# Minibinder mutants against mannose-1-phosphate guanyltransferase beta

The target is eukaryotic mannose-1-phosphate guanyltransferase beta.

Target sequence: MALYLSHVRQTSPERLAEGDSFVGNVLVDPSAKIGQGCRIGPSVVIGPNVIIEDGVCLSSSTVLRGARICSHAWVQSSIIGWQSIVGKWVRMESVSVLGEDVIIQDELYVNGARILPHKNITVSSPDPQIIM

Starting binder: SGEDDEDDEELLEMMEAQIETLFELLDELRKNGDKDSKEYREMIEFFAEIFEVFAEFDPRFRELYDEFKRRFFS

Computed backbone of the complex, before any changes:
């Protein structure tokens, strides 16, 4: 199964993933691109064509195909849907769920938000809620 | 090795918590009368993919996926 082959190929040789960036069990699709200075894990799943920019912290989260986590975002305990964009310096936690094609603008706080597809989030969501 | 087992167990606990959150969200969307909306159907497809990913990691999620299909595709 493709999932049992947790190999990530960077532009150059091979394996993702030096120990400094990864903690615990992290599943990363080989096509994902992960920037420098990240801390990823424990318990992270990263799908195809995901882009994790520099300085990102990511734990207990699932990032689905084509999503982009921008520089210095801090994401914990969340599900990031297809093609969604988490802006720079965003803090996201407490089982937030982003649907497909959701944009979280820079420097926002997202706490337990469940956001339906195709939404552009321009203000922090400090209390758990569903955004339709 | 016990290290791999502990990391796998922590990952599975995270997956279970995410699945519980998905069920709660879909139940809330159904109660609000949105089940015919394009957004609701897109969320159903999105959640189905999460179950497929998790089920390849641990077959127990296949039973949860079957329950998901019964509750939300009927």
């Amino acid at each position: 199964m493709a999932l049992y082959l947790s190999h990530v190929r960077q532009t150059s040789p091979e394996r993702l993933a030096e120990g400094d960036s990864f903690v615990g069990n992290v599943l990363v699709d080989p096509s994902a691109k992960i920037g420098q200075g990240c801390r990823i894990g424990p318990s992270v799943v990263i799908g195809p064509n995901v882009i994790i920019e520099d300085g990102v912290c990511l734990s207990s989260s699932t990032v689905l195909r084509g999503a982009r986590i921008c520089s210095h975002a801090w994401v914990q305990s969340s599900i990031i849907g297809w093609q969604s964009i988490v802006g720079k310096w965003v803090r996201m936690e407490s089982v937030s769920v982003l649907g497909e094609d959701v944009i979280i603008q820079d420097e926002l706080y997202v706490n337990g938000a469940r956001i339906l597809p195709h939404k552009n989030i321009t203000v922090s969501s400090p209390d758990p809620q569903i955004i339709m | 090795s016990g290290e791999d087992d502990e990391d796998d167990e922590e990952l599975l606990e995270m997956m279970e918590a995410q699945i519980e959150t998905l069920f709660e969200l879909l139940d809330e969307l159904r109660k609000n009368g949105d089940k015919d909306s394009k957004e609701y159907r897109e969320m159903i497809e999105f959640f189905a993919e999460i179950f497929e990913v998790f089920a390849e990691f641990d077959p127990r999620f296949r039973e949860l996926y079957d329950e998901f299909k019964r509750r939300f595709f009927s």

All structures and outcomes here are computed predictions of the interface, not laboratory measurements.

## 1. L11E/F57L

L11E/F57L is a poorer predicted binder than the starting design, which remains the lead. Binder Leu11, in helix 1, originally rests against target Ser43 and makes a backbone hydrogen bond with it, while Phe57 in helix 2 touches target Leu27. The mutant cannot be placed reliably. Either the added charge or the lost aromatic ring could be responsible.

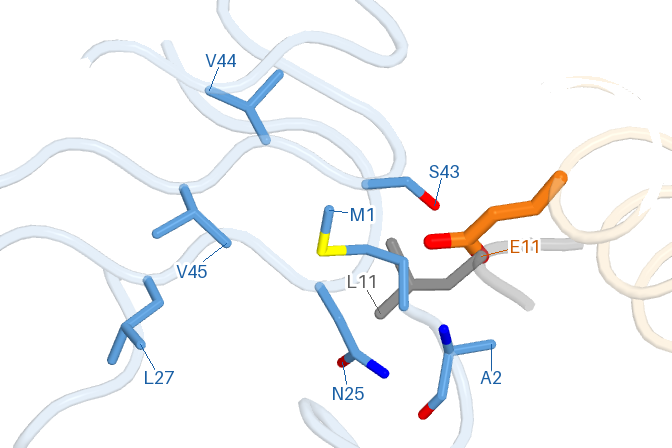
L11E near target Asn25, Leu27 and Ser43, with the old side chain gray, the new one orange and target residues blue. The close-ups each come from a single predicted structure, whose polar contacts are dashed; some don't hold up in repeat predictions, and the text doesn't count them.

## 2. L25M/L29I

These helix 1 swaps give a better predicted binder, which becomes the current lead. Binder Met25 keeps leucine's contact with target Arg114 and exchanges Ile130 for Val97. Binder Ile29 retains target Leu116 but leaves Met132. Flexible methionine may fit this largely nonpolar patch more easily, but contacts also disappear elsewhere, and the gain has no clear explanation.

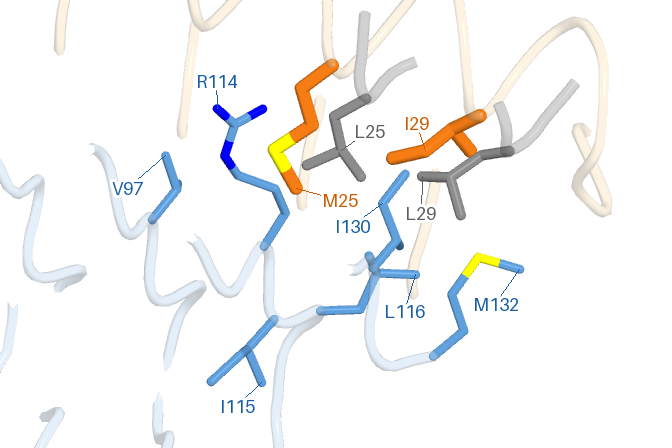
L25M/L29I with target Val97, Arg114, Leu116, Ile130 and Met132.

## 3. I50Y/F57L

The I50Y/F57L mutant is a far poorer predicted binder than the current lead. In the lead's helix 2, Ile50 touches target Leu64, and Phe57 lies against target Leu5, Val8, Arg15 and Leu27, with a backbone hydrogen bond to Leu5. No dependable pose emerges for the mutant. Tyrosine may crowd the first site, or leucine may underfill the second.

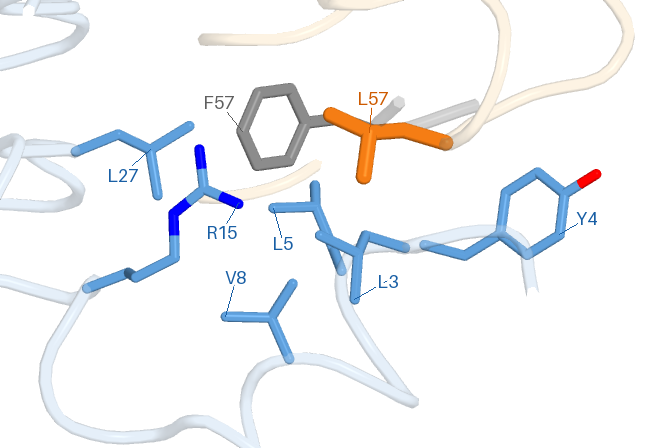
F57L, overlaid on the earlier pose, with target Leu5, Val8, Arg15 and Leu27.

## 4. E10Q/Q18N

Combining E10Q and Q18N in helix 1 yields a much poorer predicted binder. The lead's Glu10 only grazes target Pro42 and Ser43, whereas its Gln18 hydrogen-bonds to target Thr62 and the Ser78 backbone and rests on Ile79. The mutant's placement is uncertain. Asparagine keeps the amide but may be too short to reach these partners, although that swap is not tested alone.

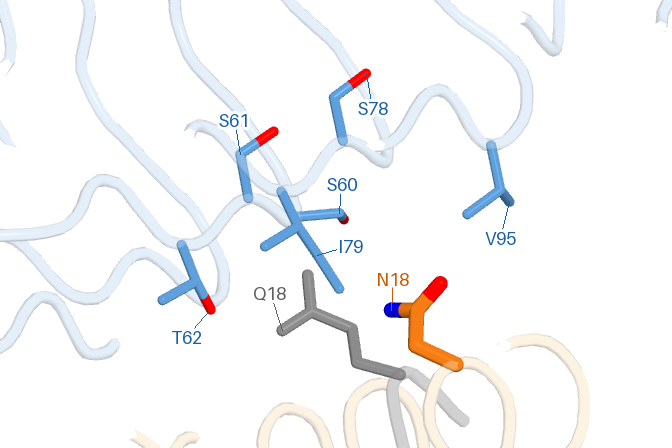
Q18N, overlaid on the earlier pose, with target Thr62, Ser78 and Ile79.

## 5. D8L/F57L

D8L/F57L is also a far poorer predicted binder. Asp8, early in the lead's helix 1, forms a salt bridge with target Arg9, hydrogen-bonds to Asn25 and touches Leu5. A leucine side chain can supply neither polar interaction, and the mutant has no reliable pose. The simultaneous loss of the binder's Phe57 ring leaves the cause ambiguous.

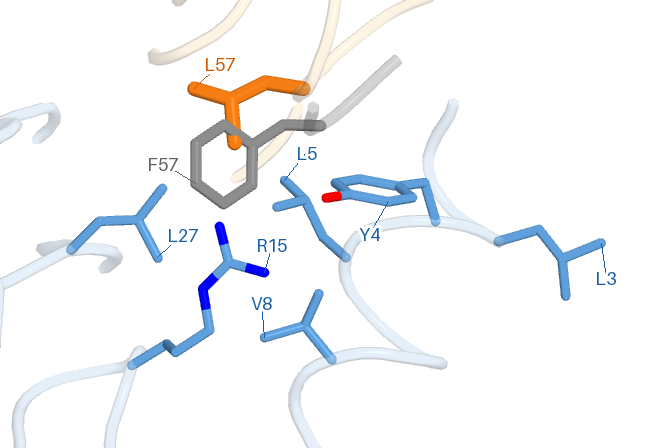
F57L with target Leu5, Val8, Arg15 and Leu27.

## 6. D8N/E56H

With D8N/E56H, the design is a poorer predicted binder than the current lead. Binder Asn8 preserves the hydrogen bond to target Asn25 but loses the Arg9 salt bridge and the Leu5 contact. In helix 2, Glu56 pairs with target Arg15, while its replacement His56 finds no steady partner. Removing the acids opposite these arginines plausibly accounts for the decline.

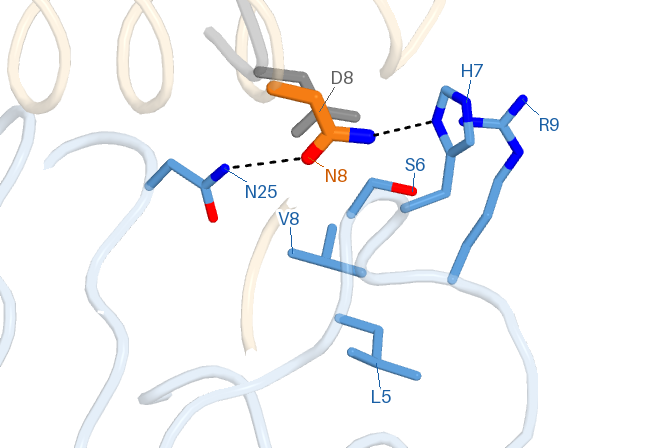
D8N with target Leu5, Arg9 and Asn25.

## 7. Q18E

Q18E alone makes a far poorer predicted binder. The contacts of binder Gln18 with target Thr62, Ser78 and Ile79 give way to an unresolved pose. Glutamate is nearly the same shape as glutamine but is charged and cannot ordinarily donate a hydrogen bond. The site therefore appears to need a neutral donor, probably for the target's Ser78 backbone carbonyl.

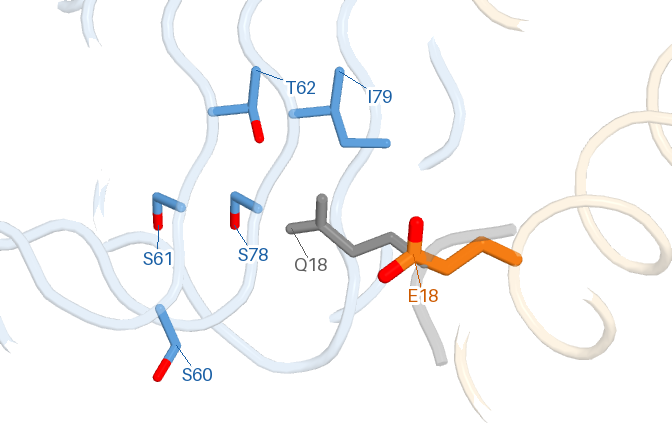
Q18E with target Ser60, Thr62, Ser78 and Ile79.

## 8. E42K/F46Y

The helix 2 pair E42K/F46Y produces a much poorer predicted binder. The lead's Glu42 hydrogen-bonds to target His118, despite sitting near the like-charged Glu100, and its Phe46 nestles against target Leu64, Ile79, Gly81, Trp82 and Gly99. The mutant cannot be positioned with confidence. Lysine might relieve the repulsion yet forfeit the histidine bond, and tyrosine's hydroxyl may not fit.

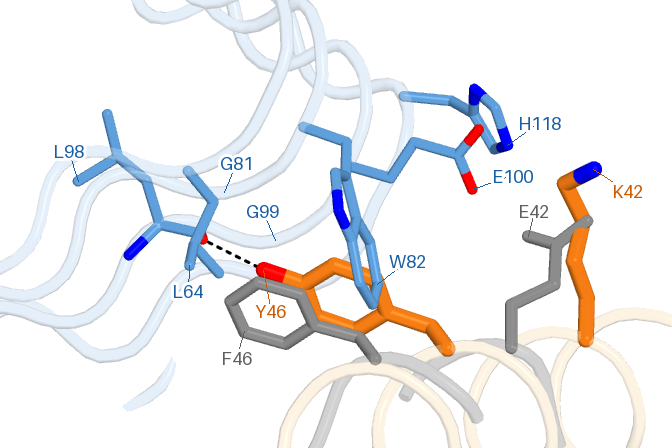
E42K/F46Y with target Leu64, Trp82, Glu100 and His118.

## 9. E28M/E49Y

E28M/E49Y is a poorer predicted binder, so the lead stands. Binder Glu28 in helix 1 touches target Ile130, and Glu49 in helix 2 leans on target Trp82 while forming a salt bridge with Arg65. Tyrosine cannot reproduce that charge pairing, which may matter, but the mutant's pose is too uncertain to show what either swap does.

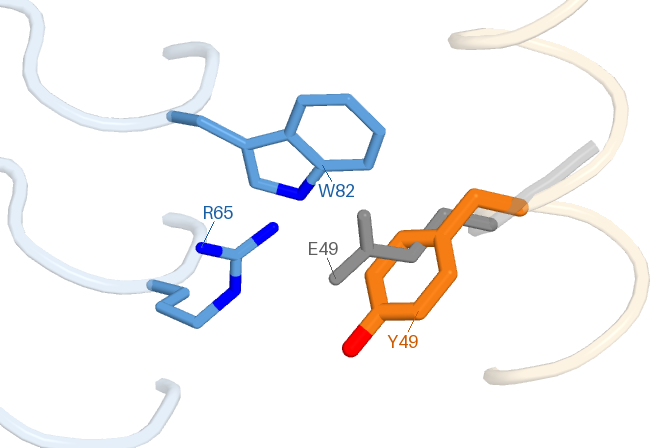
E49Y with target Arg65 and Trp82.

## 10. F46L

The single swap F46L gives a far better predicted binder and is carried forward. Like phenylalanine, binder Leu46 contacts target Leu64, Gly81, Trp82 and Gly99, but it gives up Ile79 and reaches Glu100. Binder Glu39 also comes to rest on target Leu116 and Pro117. Leucine's smaller side chain may let helix 2 settle more comfortably against these glycine-containing loops.

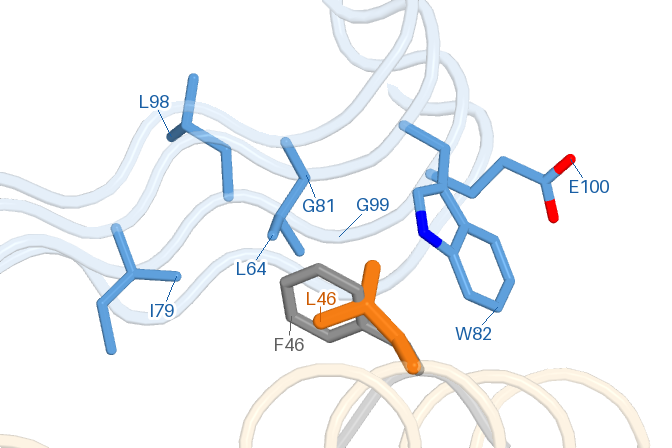
F46L with target Leu64, Gly81, Trp82, Gly99 and Glu100.

## 11. T21V/E56A

Against the new lead, T21V/E56A is a poorer predicted binder. In helix 1, Val21 touches target Val95 just as threonine does. Binder Ala56, however, loses glutamate's salt bridge to target Arg15 and its backbone hydrogen bonds with Leu3 and Tyr4. These losses suggest that position 56 is the costlier change, without proving it.

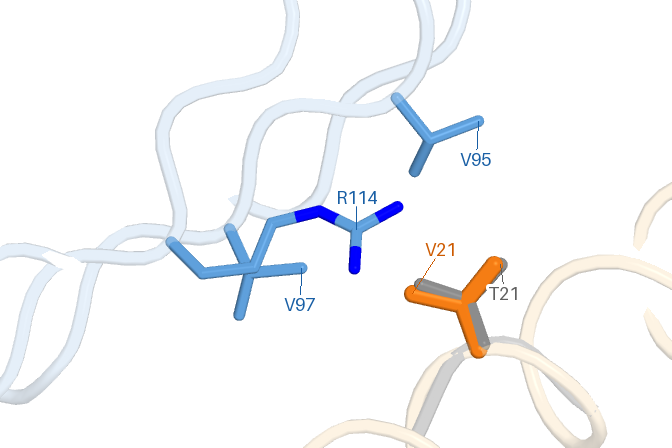
T21V with target Val95, Val97 and Arg114.

## 12. G33K/V53I

G33K/V53I is about as good a predicted binder as the current lead and is not adopted. Binder Gly33, in a loop, has no steady partner, whereas Lys33 reaches target Leu116 and Met132. In helix 2, Ile53 brushes target Leu64 in addition to the Val45 that valine grazes. Binder Phe54 meanwhile loses target Thr62, and the added contacts bring no net benefit.

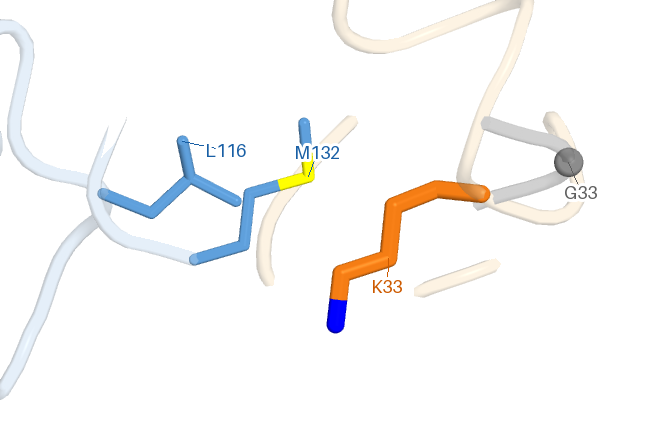
G33K with target Leu116 and Met132, the old binder overlaid on the new pose.

## 13. Q18K/E56A

A far poorer predicted binder results from Q18K/E56A. Binder Lys18 keeps the lead's hydrogen bond to the target Ser60 backbone but loses those to Thr62 and Ser78, moving from Ile79 to Ser77 and Val95. Binder Ala56 merely skims target Tyr4, and the salt bridges to target Arg15 and Arg9 both vanish. The swaps are not separable, but a donor alone seems insufficient to replace glutamine.

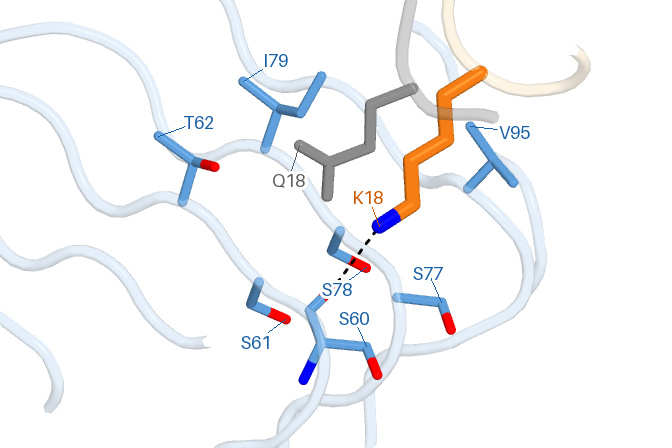
Q18K with target Ser60, Thr62, Ser77, Ser78 and Val95.

## 14. E28Y/L46I

E28Y/L46I is a much poorer predicted binder than the current lead. Binder Tyr28 touches target Ile130, as glutamate does. Binder Ile46 retains target Trp82, Gly99 and Glu100 but loses leucine's contacts with Leu64 and Gly81. Isoleucine branches closer to the backbone, so shape may matter here as well as size, although Tyr28 could contribute to the decline.

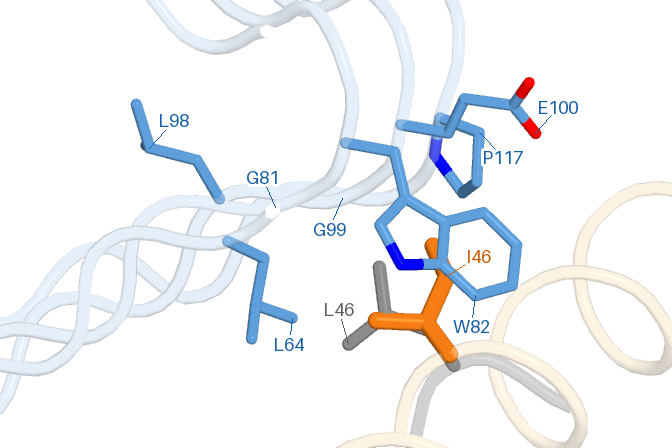
L46I with target Leu64, Gly81, Trp82 and Gly99.

## 15. L11E/D66E

The L11E/D66E mutant is a far poorer predicted binder. Binder Leu11 lies against target Leu5, Asn25, Leu27 and Ser43, whereas Glu11 keeps only Ser43, to which it hydrogen-bonds. The pose shifts, and binder Asp8 loses its salt bridge to target Arg9. Position 66, in helix 3, has no steady target contact in either form, so charge at the partly nonpolar position 11 site is the likelier cause.

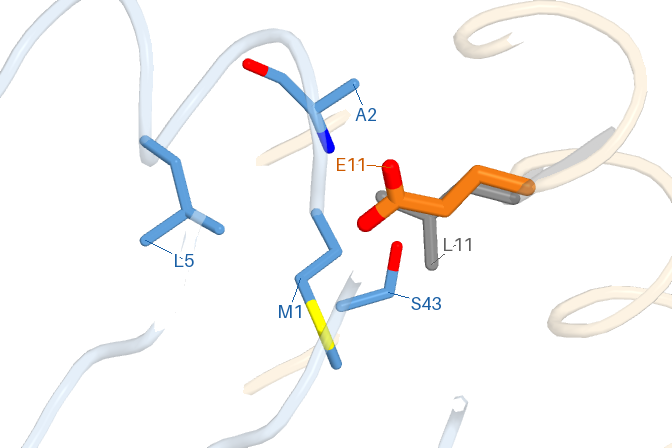
L11E with target Leu5 and Ser43, the old binder overlaid on the new pose.

## 16. E10A/V53I

E10A/V53I is a better predicted binder and replaces the current lead. Binder Ala10 gives up glutamate's contact with target Pro42 and only grazes Ser43, while Ile53 again brushes target Val45 and Leu64. Binder Ile29 gains target Leu116, but contacts are lost at binder Leu11, Leu46 and Phe54. Alanine may help by favoring the helix, though the contacts do not explain the gain and neither swap is isolated.

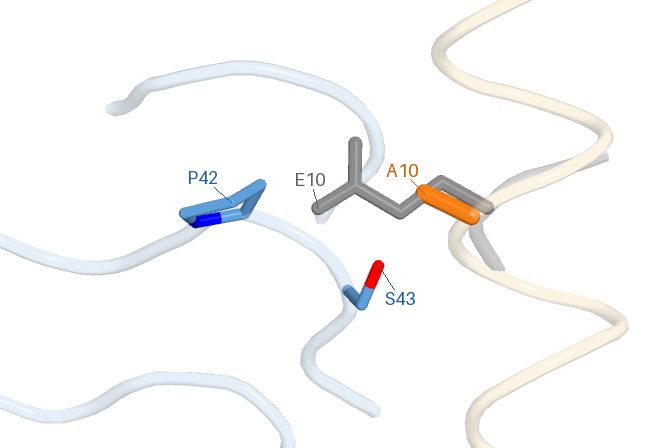
E10A with target Pro42 and Ser43.

## The final design

The best design carries E10A/L25M/L29I/F46L/V53I. It is a far better predicted binder than the starting design, and its interface is modelled with confidence.

Final binder: SGEDDEDDEALLEMMEAQIETLFEMLDEIRKNGDKDSKEYREMIELFAEIFEIFAEFDPRFRELYDEFKRRFFS

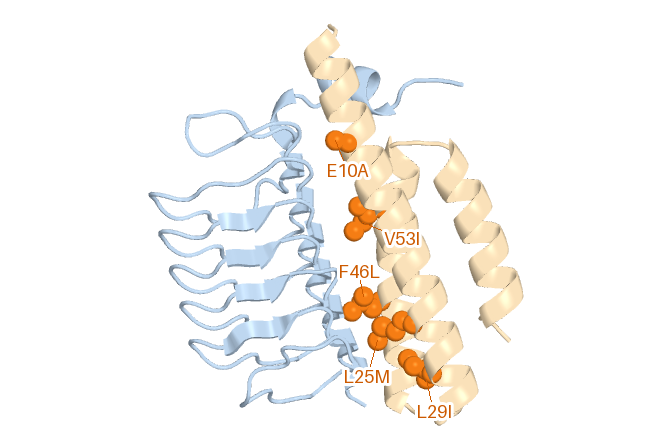
The final complex, with the target pale blue, the binder pale orange and side chains that differ from the start as orange spheres.

## What the predictions favor

The clearest preferences, each supported by a single swap, are at binder positions 18 and 46. Position 18 favors glutamine, whose neutral amide reaches target Thr62 and the Ser78 backbone. Position 46 favors leucine over phenylalanine against target Leu64, Gly81, Trp82 and Gly99.

The remaining evidence comes from paired swaps. The predictions favor nonpolar binder residues at Leu11 and Phe57, near target Leu5 and Leu27, and at Ile50, near target Leu64 and Ile79. They also favor Met25 with Ile29 along target Val97, Arg114 and Leu116, and Ala10 with Ile53, both of which touch the target only lightly. Binder Asp8, Glu49 and Glu56 are best kept acidic, opposite target Arg9, Arg65 and Arg15, respectively.

The predictions argue against charge at binder positions 11 and 18, a shorter amide at 18, tyrosine or isoleucine at 46, leucine at 57 and removal of the acids that pair with arginines. Extra contacts alone, such as those of binder Lys33, do not ensure a better predicted binder.